Mutating an antibody against a SnoaL-like protein

The target was a SnoaL-like domain-containing protein from Actinomycetes. Its site combined two helical patches with nearby strands and loops, offering both hydrophobic side chains and exposed backbone.

Target sequence: MNEDHPAVRAGRASQAAASGHDKEAWLDLFAEDGVVEDPVGPSGFDPEGKGHHGREEIAAFYDKTIGVAESLEFRFGDGFACGNEVAFTGLIRTSIGGHIIDAEGVFTYKVDDAGKIVALRAFWEVDRAMATARPA

Starting antibody Fv: VH: QVQLVQSGAEVKKPGSSVKVSCKASGYTSNSYISSWVRQAPGQGLEYLGYIILINGVANYNDKFKGRVTITADKSTSTAYMELSSLRSEDTAVYYCARNDPSNYYEDSFVWGQGTMVTVSS VL: DVVMTQSPLSLPVTLGQPASISCRSSQSLLNSNGNSSLYWFQQRPGQSPRRLIYKASNRFSGVPDRFSGSGSGTDFTLKISRVEAEDVGVYYCMQSLKAIYTFGQGTKLEIK

In silico complex, binder last:
């Protein structure tokens, strides 16, 4: 994997800012018109499945997810970089409410020419993740 | 948005068992943690245990281990708490509460209306 | 087990005056995200408990802004800036750091 690839660098920076609970650093990684779909499609995190568009909606997503997580750990393998995009496989281990939940899936980042994230799309299944839930 | 409706009041004899139901309606998902709490007359709140609806994993307060069983029916969005070998000190209001840590934190700890269980000879 | 200790256990207050309730945990409730795993609940006479505060200082939707929570780690406070008649009831703190949650003893708020 090319660690110098712009999408790979943006993905790693996103992961570090999220696990460090650094909201402003995380938001600053996104292009002005960036979008987050996490998970992709309709869910409790995005009932209409339209994604979170722009800084205000992405900040609200952060507050409801990363901001409420007691801890986050990214257990990703190598990324597969193509063009201005990267796909990671692995899981995000979240601690919340005295429980650990593992969201296994595919996590993609697309960047613009400045290296800003224009799309973060996470493919994971809520029911599958919740089936891993256990006391911390 | 979510409403929890519990089964009705019960009067039981010592040594018997009681099973209280808690049905969720409105917005529902299978990511719920269904918690059970009791309150003896004039006393504080005491946590009994919980079940994670999607995987059926239940955990109990050690004080009640061996006497409490919590189960769920995902198809009806209903959780059940069964307390066996009842004693007079088990007389209490039994509450269910919903915790949904995987979705929207604003939906956490919605409480049912309570079920009075009276244990008397 | 995480032991939650409230004080005072009984709190008579004059209408319109502030009220303050203390909660202490036997171990730190601090998470890596900088928040503390602490809830406050209100139970009005004859009613089910009602959620007030999560993560020590965040109000649930529909909770009046006269309620505020503060504190971190082991020491927490619930404040009511101006007590109203509808605030009569028992207030409980609860830790959610360990999966079997535990409550404080409760603080009964009464109008003098």
């Amino acid at each position: 994997m090319n660690e110098d690839h712009p999408a790979v660098r943006a993905g790693r920076a996103s992961q570090a800012a999220a696990s460090g609970h650094d909201k402003e650093a995380w938001l600053d990684l996104f292009a002005e018109d960036g979008v987050v779909e996490d998970p992709v499609g309709p869910s409790g995190f995005d009932p209409e499945g339209k994604g979170h568009h722009g800084r205000e909606e992405i900040a609200a997503f952060y507050d409801k997810t990363i901001g409420v997580a007691e801890s986050l750990e990214f257990r990703f393998g190598d990324g597969f970089a193509c063009g201005n995009e990267v796909a990671f496989t692995g899981l995000i281990r979240t601690s919340i409410g005295g429980h650990i939940i593992d969201a296994e899936g595919v996590f993609t980042y697309k960047v613009d020419d400045a290296g800003k994230i224009v799309a973060l799309r996470a493919f994971w299944e809520v029911d599958r993740a919740m089936a891993t839930a256990r006391p911390a | 948005q979510v409403q929890l409706v519990q089964s009705g009041a019960e009067v039981k004899k010592p040594g018997s068992s009681v099973k209280v139901s808690c049905k969720a309606s409105g917005y529902t998902s299978n990511s719920y943690i269904s918690s059970w709490v009791r309150q003896a007359p004039g006393q504080g709140l005491e946590y009994l245990g919980y079940i994670i609806l999607i995987n059926g994993v239940a955990n109990y307060n050690d004080k009640f281990k061996g006497r409490v069983t919590i189960t769920a029916d995902k198809s009806t969005s209903t959780a059940y708490m069964e307390l066996s070998s009842l004693r007079s000190e088990d007389t209490a209001v039994y509450y269910c509460a919903r915790n949904d840590p995987s979705n929207y934190y604003e939906d956490s700890f919605v409480w049912g209306q309570g079920t009075m269980v009276t244990v008397s000879s | 087990d995480v032991v939650m200790t409230q004080s005072p256990l009984s709190l008579p207050v004059t209408l319109g005056q502030p009220a303050s309730i203390s909660c202490r945990s036997s171990q730190s409730l601090l998470n890596s995200n900088g928040n503390s795993s602490l809830y406050w609940f209100q139970q009005r006479p004859g009613q089910s408990p009602r959620r007030l505060i999560y993560k020590a200082s965040n109000r649930f939707s529909g909770v009046p802004d006269r309620f505020s929570g503060s504190g971190s780690g082991t020491d927490f406070t619930l404040k009511i800036s101006r007590v109203e008649a509808e605030d009569v009831g028992v207030y409980y703190c609860m830790q959610s750091l360990k999966a079997i949650y535990t409550f404080g003893q409760g603080t009964k708020l009464e109008i003098k």

H: and L: mark the antibody's heavy and light chains, target residues have no prefix, and numbering is sequential along each chain. All structures were predicted, and the binding outcomes were computed from their interfaces rather than measured.

In the starting model, the heavy chain met His99 and the stretch from Asp127 to Ala133, while its third loop touched Gly44 and Val68. The light chain met His21, Gly97 and the region from Gly67 to Glu70. Each candidate was built on the best design so far, called the baseline, and compared with it.

Candidate 1. Together, H:I54K and L:S32Q kept predicted affinity at about baseline. H:Lys54 retained the isoleucine's contacts with Asp127 and Met130, reached Ala131 and formed a salt bridge with Asp127. L:Gln32 hydrogen-bonded to the backbone of Ser19 and Leu72 as well as that of Glu70, the serine's partner. The extra bonds brought no net gain, perhaps because long polar side chains are costly to immobilize and strip of water. Neither mutation was kept.

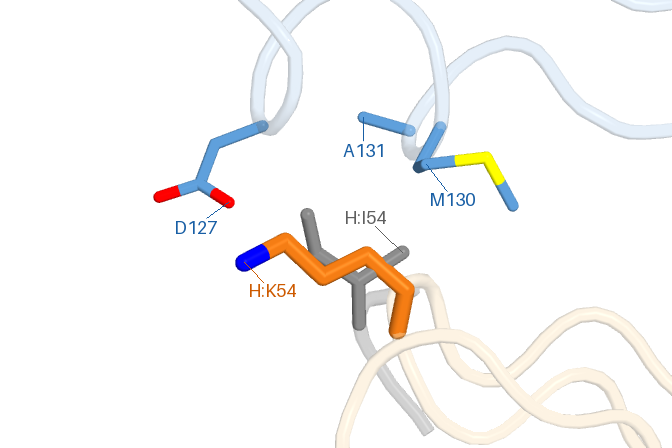
H:I54K beside Asp127, Met130 and Ala131, with the old side chain gray, the new one orange and target residues blue. Dashes in these pictures mark polar contacts in a single prediction; some don't hold up in repeat predictions, and the text doesn't count them.

Candidate 2. Pairing H:N55F with L:N31D was likely a major setback. H:Asn55 had hydrogen-bonded to the backbone of Ala131 and Ala133, and L:Asn31 had rested against Glu70. The variant could not be placed reliably on the target, so its contacts were unknown. Phenylalanine's side chain cannot make those bonds, and aspartate might repel Glu70, so either could have been responsible.

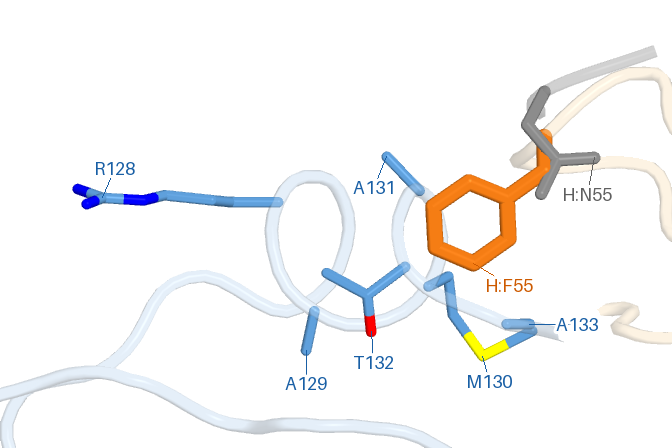
H:N55F laid onto the baseline's pose, beside target residues Arg128 to Ala133.

Candidate 3. With H:P101L and L:S37P, the modelled hold on the target was firmer than the baseline's. H:Pro101 had only grazed Ile96, whereas leucine settled against the target's Ile101, a natural hydrophobic pairing. L:Pro37, like the serine, hardly reached Glu70, but it may have steadied its loop, where L:Ser32 and L:Asn33 gained hydrogen bonds to His21 and the Gly67 backbone, respectively. Both mutations entered the baseline.

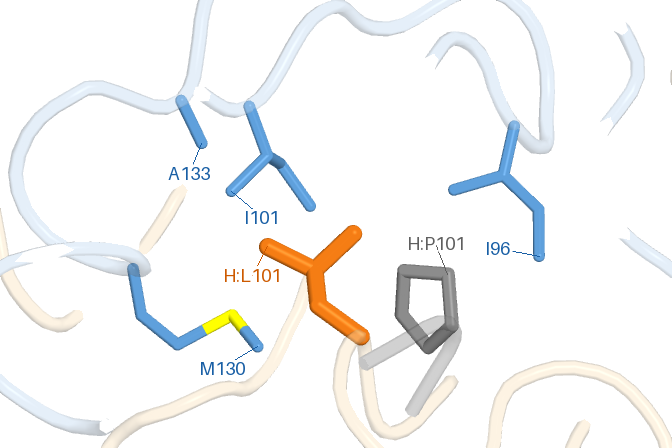
H:P101L with the target's Ile96, Ile101, Met130 and Ala133.

Candidate 4. Introducing H:N55W and L:A99Y sharply lowered predicted affinity. No dependable model of the complex emerged. Tryptophan probably could not reproduce the compact asparagine's bonds to the Ala131 and Ala133 backbone, and tyrosine may have been too large where L:Ala99 had skimmed Gly98 and His99. The pair was dropped.

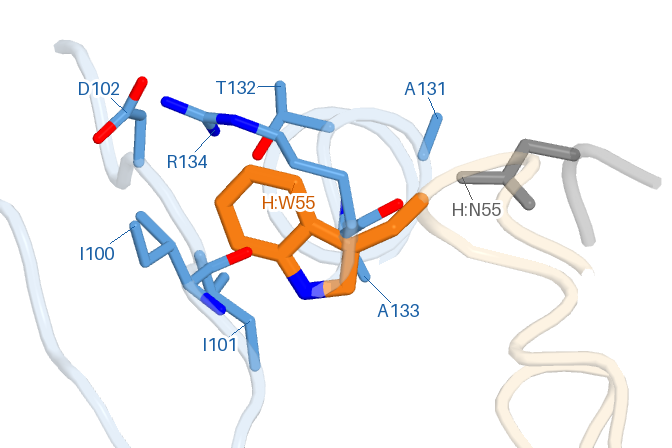
H:N55W laid onto the baseline's pose, near target residues Ile100 to Asp102 and Ala131 to Arg134.

Candidate 5. The combination of H:L101F and L:P37R was likely a large step backward. Phenylalanine extended the leucine's contact with Ile101 to Met130 and Ala133. Arginine replaced a faint touch on Glu70 with a salt bridge and also bonded to the Val68 backbone. However, H:Tyr104 left Ile96 and Gly97 for Lys64, and H:Tyr105 lost Val68, suggesting that the added bulk displaced useful neighbors.

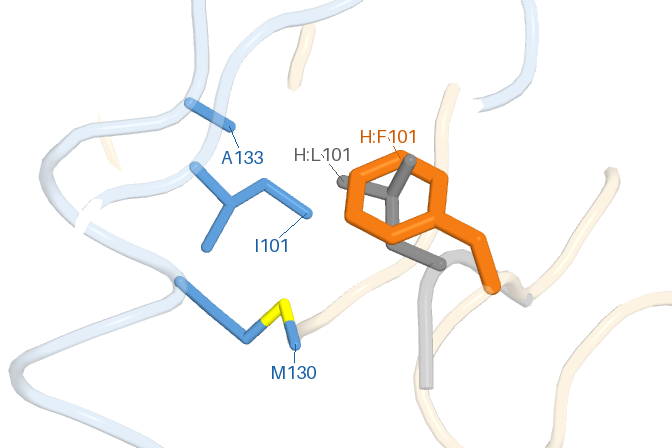
H:L101F with the target's Ile101, Met130 and Ala133.

Candidate 6. Judged against the baseline, the variant carrying H:I33R and H:L101V had a far looser predicted hold. H:Ile33 had packed against His99, which arginine only brushed, and the shorter H:Val101 lost the leucine's contact with Ile101. L:Tyr101 also lost its bond to the Gly97 backbone. Poorer packing at both mutated positions plausibly outweighed the contacts gained elsewhere.

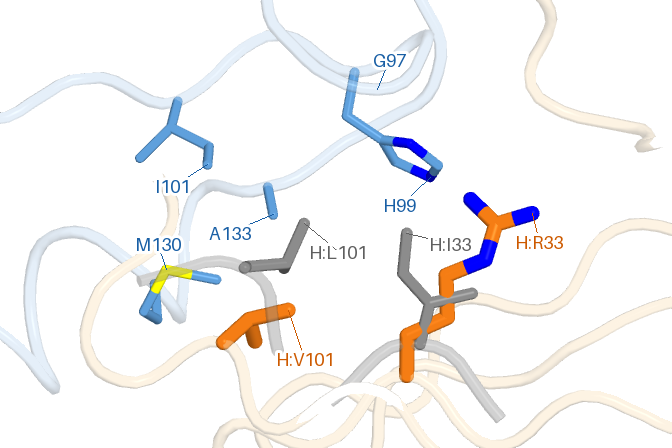
H:L101V and H:I33R with the target's Gly97, His99, Ile101, Met130 and Ala133.

Candidate 7. Adding L:N31V and L:S96T raised predicted affinity. Valine lay against Glu70 just as the asparagine had. L:Ser96 had made only glancing contacts, but L:Thr96 formed a backbone-to-backbone hydrogen bond with Gly98. Valine and threonine both branch close to the main chain and restrict its motion, which may have helped position these loops. Both were carried forward.

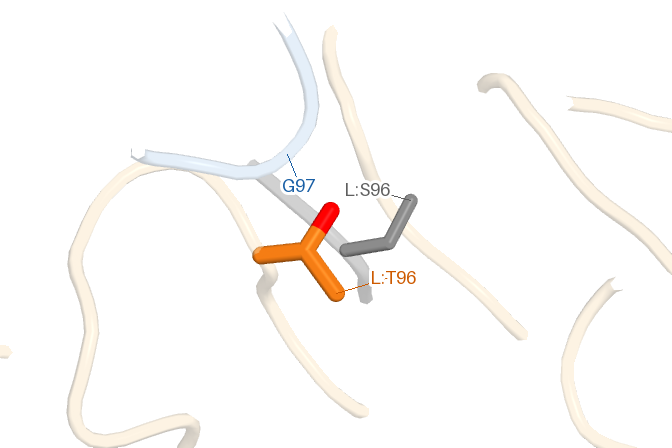
L:S96T beside the target's Gly97.

Candidate 8. H:I33D with H:V57F was likely a setback. Phenylalanine leaned on Pro135, which the valine had scarcely reached, but aspartate gave up the isoleucine's contact with His99. Other heavy-chain contacts were both gained and lost. Putting a charge in place of a hydrophobic partner for His99 was a plausible cost, though the pair's effects could not be separated.

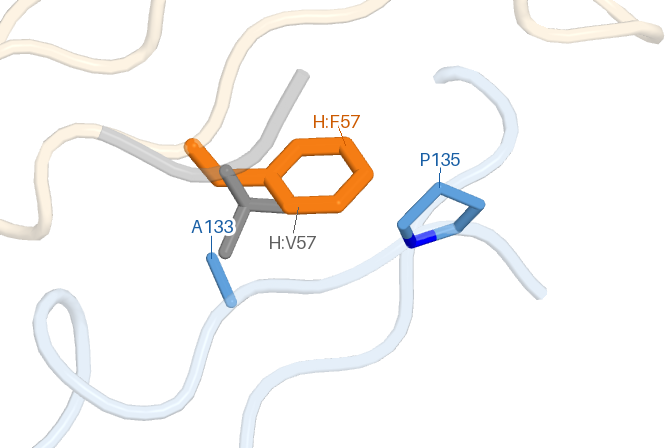
H:V57F beside the target's Ala133 and Pro135.

Candidate 9. With H:Y105R and L:N33D, the computed grip was much looser than the baseline's. Arginine lost the tyrosine's packing against Val68. L:Asp33 stayed against His21 but lacked the asparagine's bonds to the Gly67 and Ala69 backbone. Asparagine's amide can donate hydrogen bonds to backbone carbonyls and a charged aspartate cannot, which probably explains why those bonds disappeared.

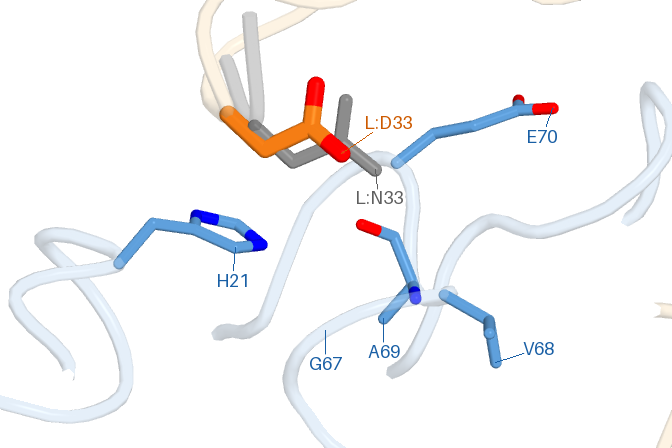
L:N33D with the target's His21 and Gly67 to Glu70.

Candidate 10. Combining H:Y105L and L:S32Y greatly lowered expected affinity. Leucine preserved the contact with Val68, while L:Tyr32 traded the serine's bonds to the Glu70 backbone for packing and a hydrogen bond at Ser19. Contacts with Ala131 and Gly97 vanished elsewhere, hinting that the antibody had shifted on the target.

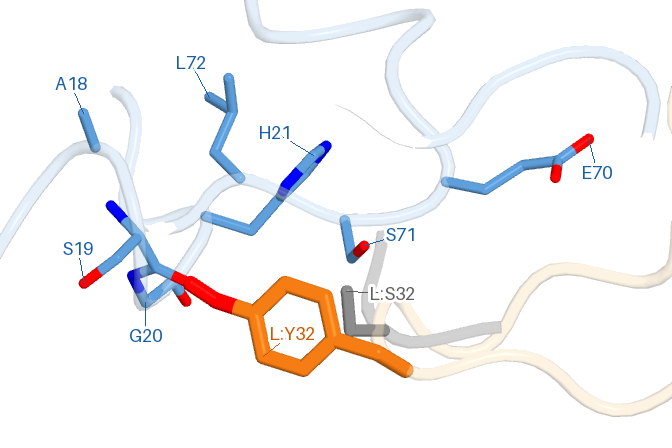
L:S32Y with target residues Ala18 to His21 and Glu70 to Leu72.

Candidate 11. H:I33L plus L:T96L was likely a change for the worse. H:Leu33 still packed against His99, but L:Leu96 lost the threonine's backbone bond with Gly98 and made only marginal contacts. That lost bond was the most visible explanation, although a subtler misfit at His99 remained possible.

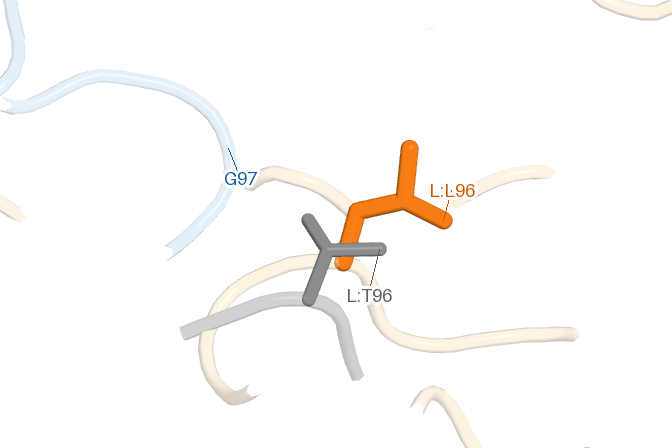
L:T96L beside the target's Gly97.

Candidate 12. The variant with H:N59V and L:P37H was predicted to hold the target far more loosely. Valine turned a slight touch on Pro135 into packing, and histidine added a hydrogen bond to Glu70, which the proline by then rested against. Meanwhile, L:Thr96 lost its bond with Gly98 and L:Tyr101 its packing on Gly97. As in candidate 5, a larger residue at L:37 may have engaged Glu70 at its neighbors' expense.

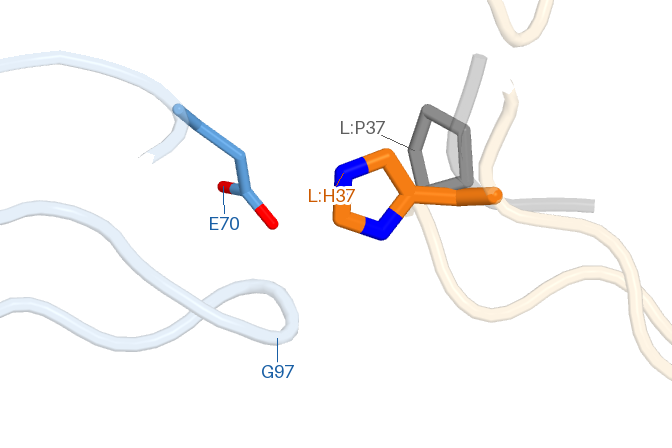
L:P37H with the target's Glu70 and Gly97.

Candidate 13. Relative to the baseline, H:S31Y and L:S32G raised predicted affinity. H:Ser31 had touched only Met130, whereas tyrosine spread across Val126, Asp127 and Met130 and hydrogen-bonded to Asp127. A ring with a polar tip suits such a mixed helical surface. L:Gly32 gave up the serine's side-chain bond but kept the backbone pairing with Glu70, and its own backbone bonded to His21. H:Ile52 and H:Leu101 also gained contact with His99. Both mutations were kept.

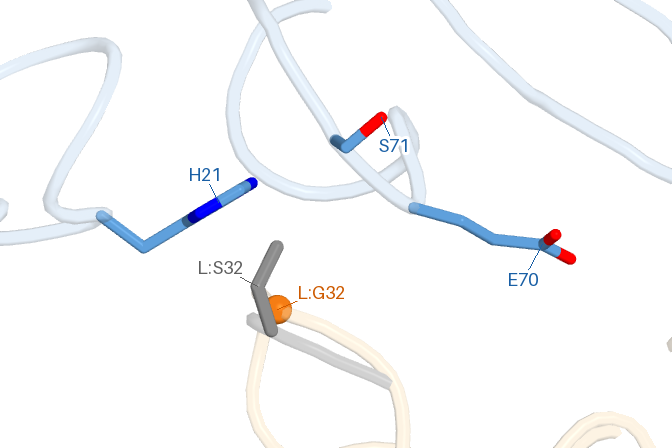
L:S32G with the target's His21, Glu70 and Ser71.

Candidate 14. H:Y50H together with H:N55L was likely a severe setback. Histidine kept the tyrosine's hydrogen bond to His99 but not its packing, and H:Ile33 and H:Ile52 lost His99 too. H:Leu55 lay against Met130 and Ala131 without the asparagine's bonds to the target backbone. Either loss could have accounted for the result, and the baseline stood.

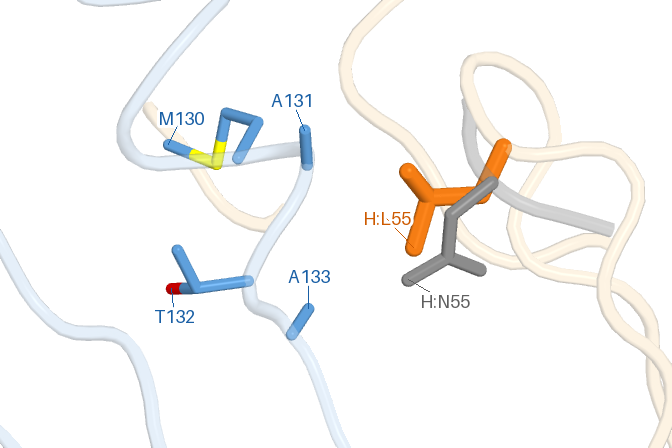
H:N55L with target residues Met130 to Ala133.

The best design overall was candidate 13, which was predicted to bind far better than the start. It carried H:S31Y, H:P101L, L:N31V, L:S32G, L:S37P and L:S96T.

Final sequence: VH: QVQLVQSGAEVKKPGSSVKVSCKASGYTSNYYISSWVRQAPGQGLEYLGYIILINGVANYNDKFKGRVTITADKSTSTAYMELSSLRSEDTAVYYCARNDLSNYYEDSFVWGQGTMVTVSS VL: DVVMTQSPLSLPVTLGQPASISCRSSQSLLVGNGNSPLYWFQQRPGQSPRRLIYKASNRFSGVPDRFSGSGSGTDFTLKISRVEAEDVGVYYCMQTLKAIYTFGQGTKLEIK

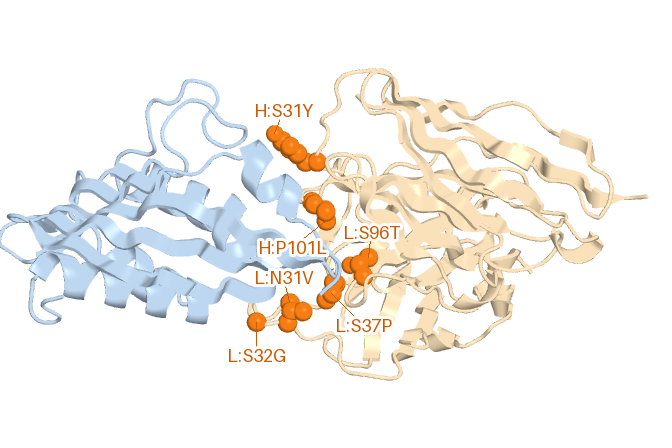
The final complex, with the target pale blue, the antibody pale orange and side chains that differ from the start shown as orange spheres.

Because mutations came in pairs, the preferences at single positions are inferences. On the heavy chain, the predictions favored surrounding His99 with hydrophobic and aromatic side chains: H:Ile33, H:Tyr50, H:Ile52 and the medium-sized H:Leu101. They also favored covering Asp127 and Met130 with the aromatic H:Tyr31, alongside H:Ile54, where lysine seemed tolerable. H:Tyr104 added packing against Ile96.

Elsewhere, the predictions favored compact residues that bond to the target's backbone: the amides of H:Asn55 at Ala131 and Ala133 and of L:Asn33 at Gly67 to Ala69, and the main chains of L:Gly32 at Glu70 and L:Thr96 at Gly98. The larger L:Tyr101 bonded to Gly97, while small, nonpolar L:Val31 and L:Pro37 suited the first light-chain loop.

The predictions argued against hydrophobic replacements for H:Asn55, charge at H:33, aspartate at L:33, large side chains at L:37 and tyrosine at L:32. Both candidates that replaced H:Tyr105 also fared badly, although it made no clear contact in the final model. New salt bridges did not accompany any gain, and the favored designs added contacts while preserving the packing around His99 and most of the bonds to the target's backbone.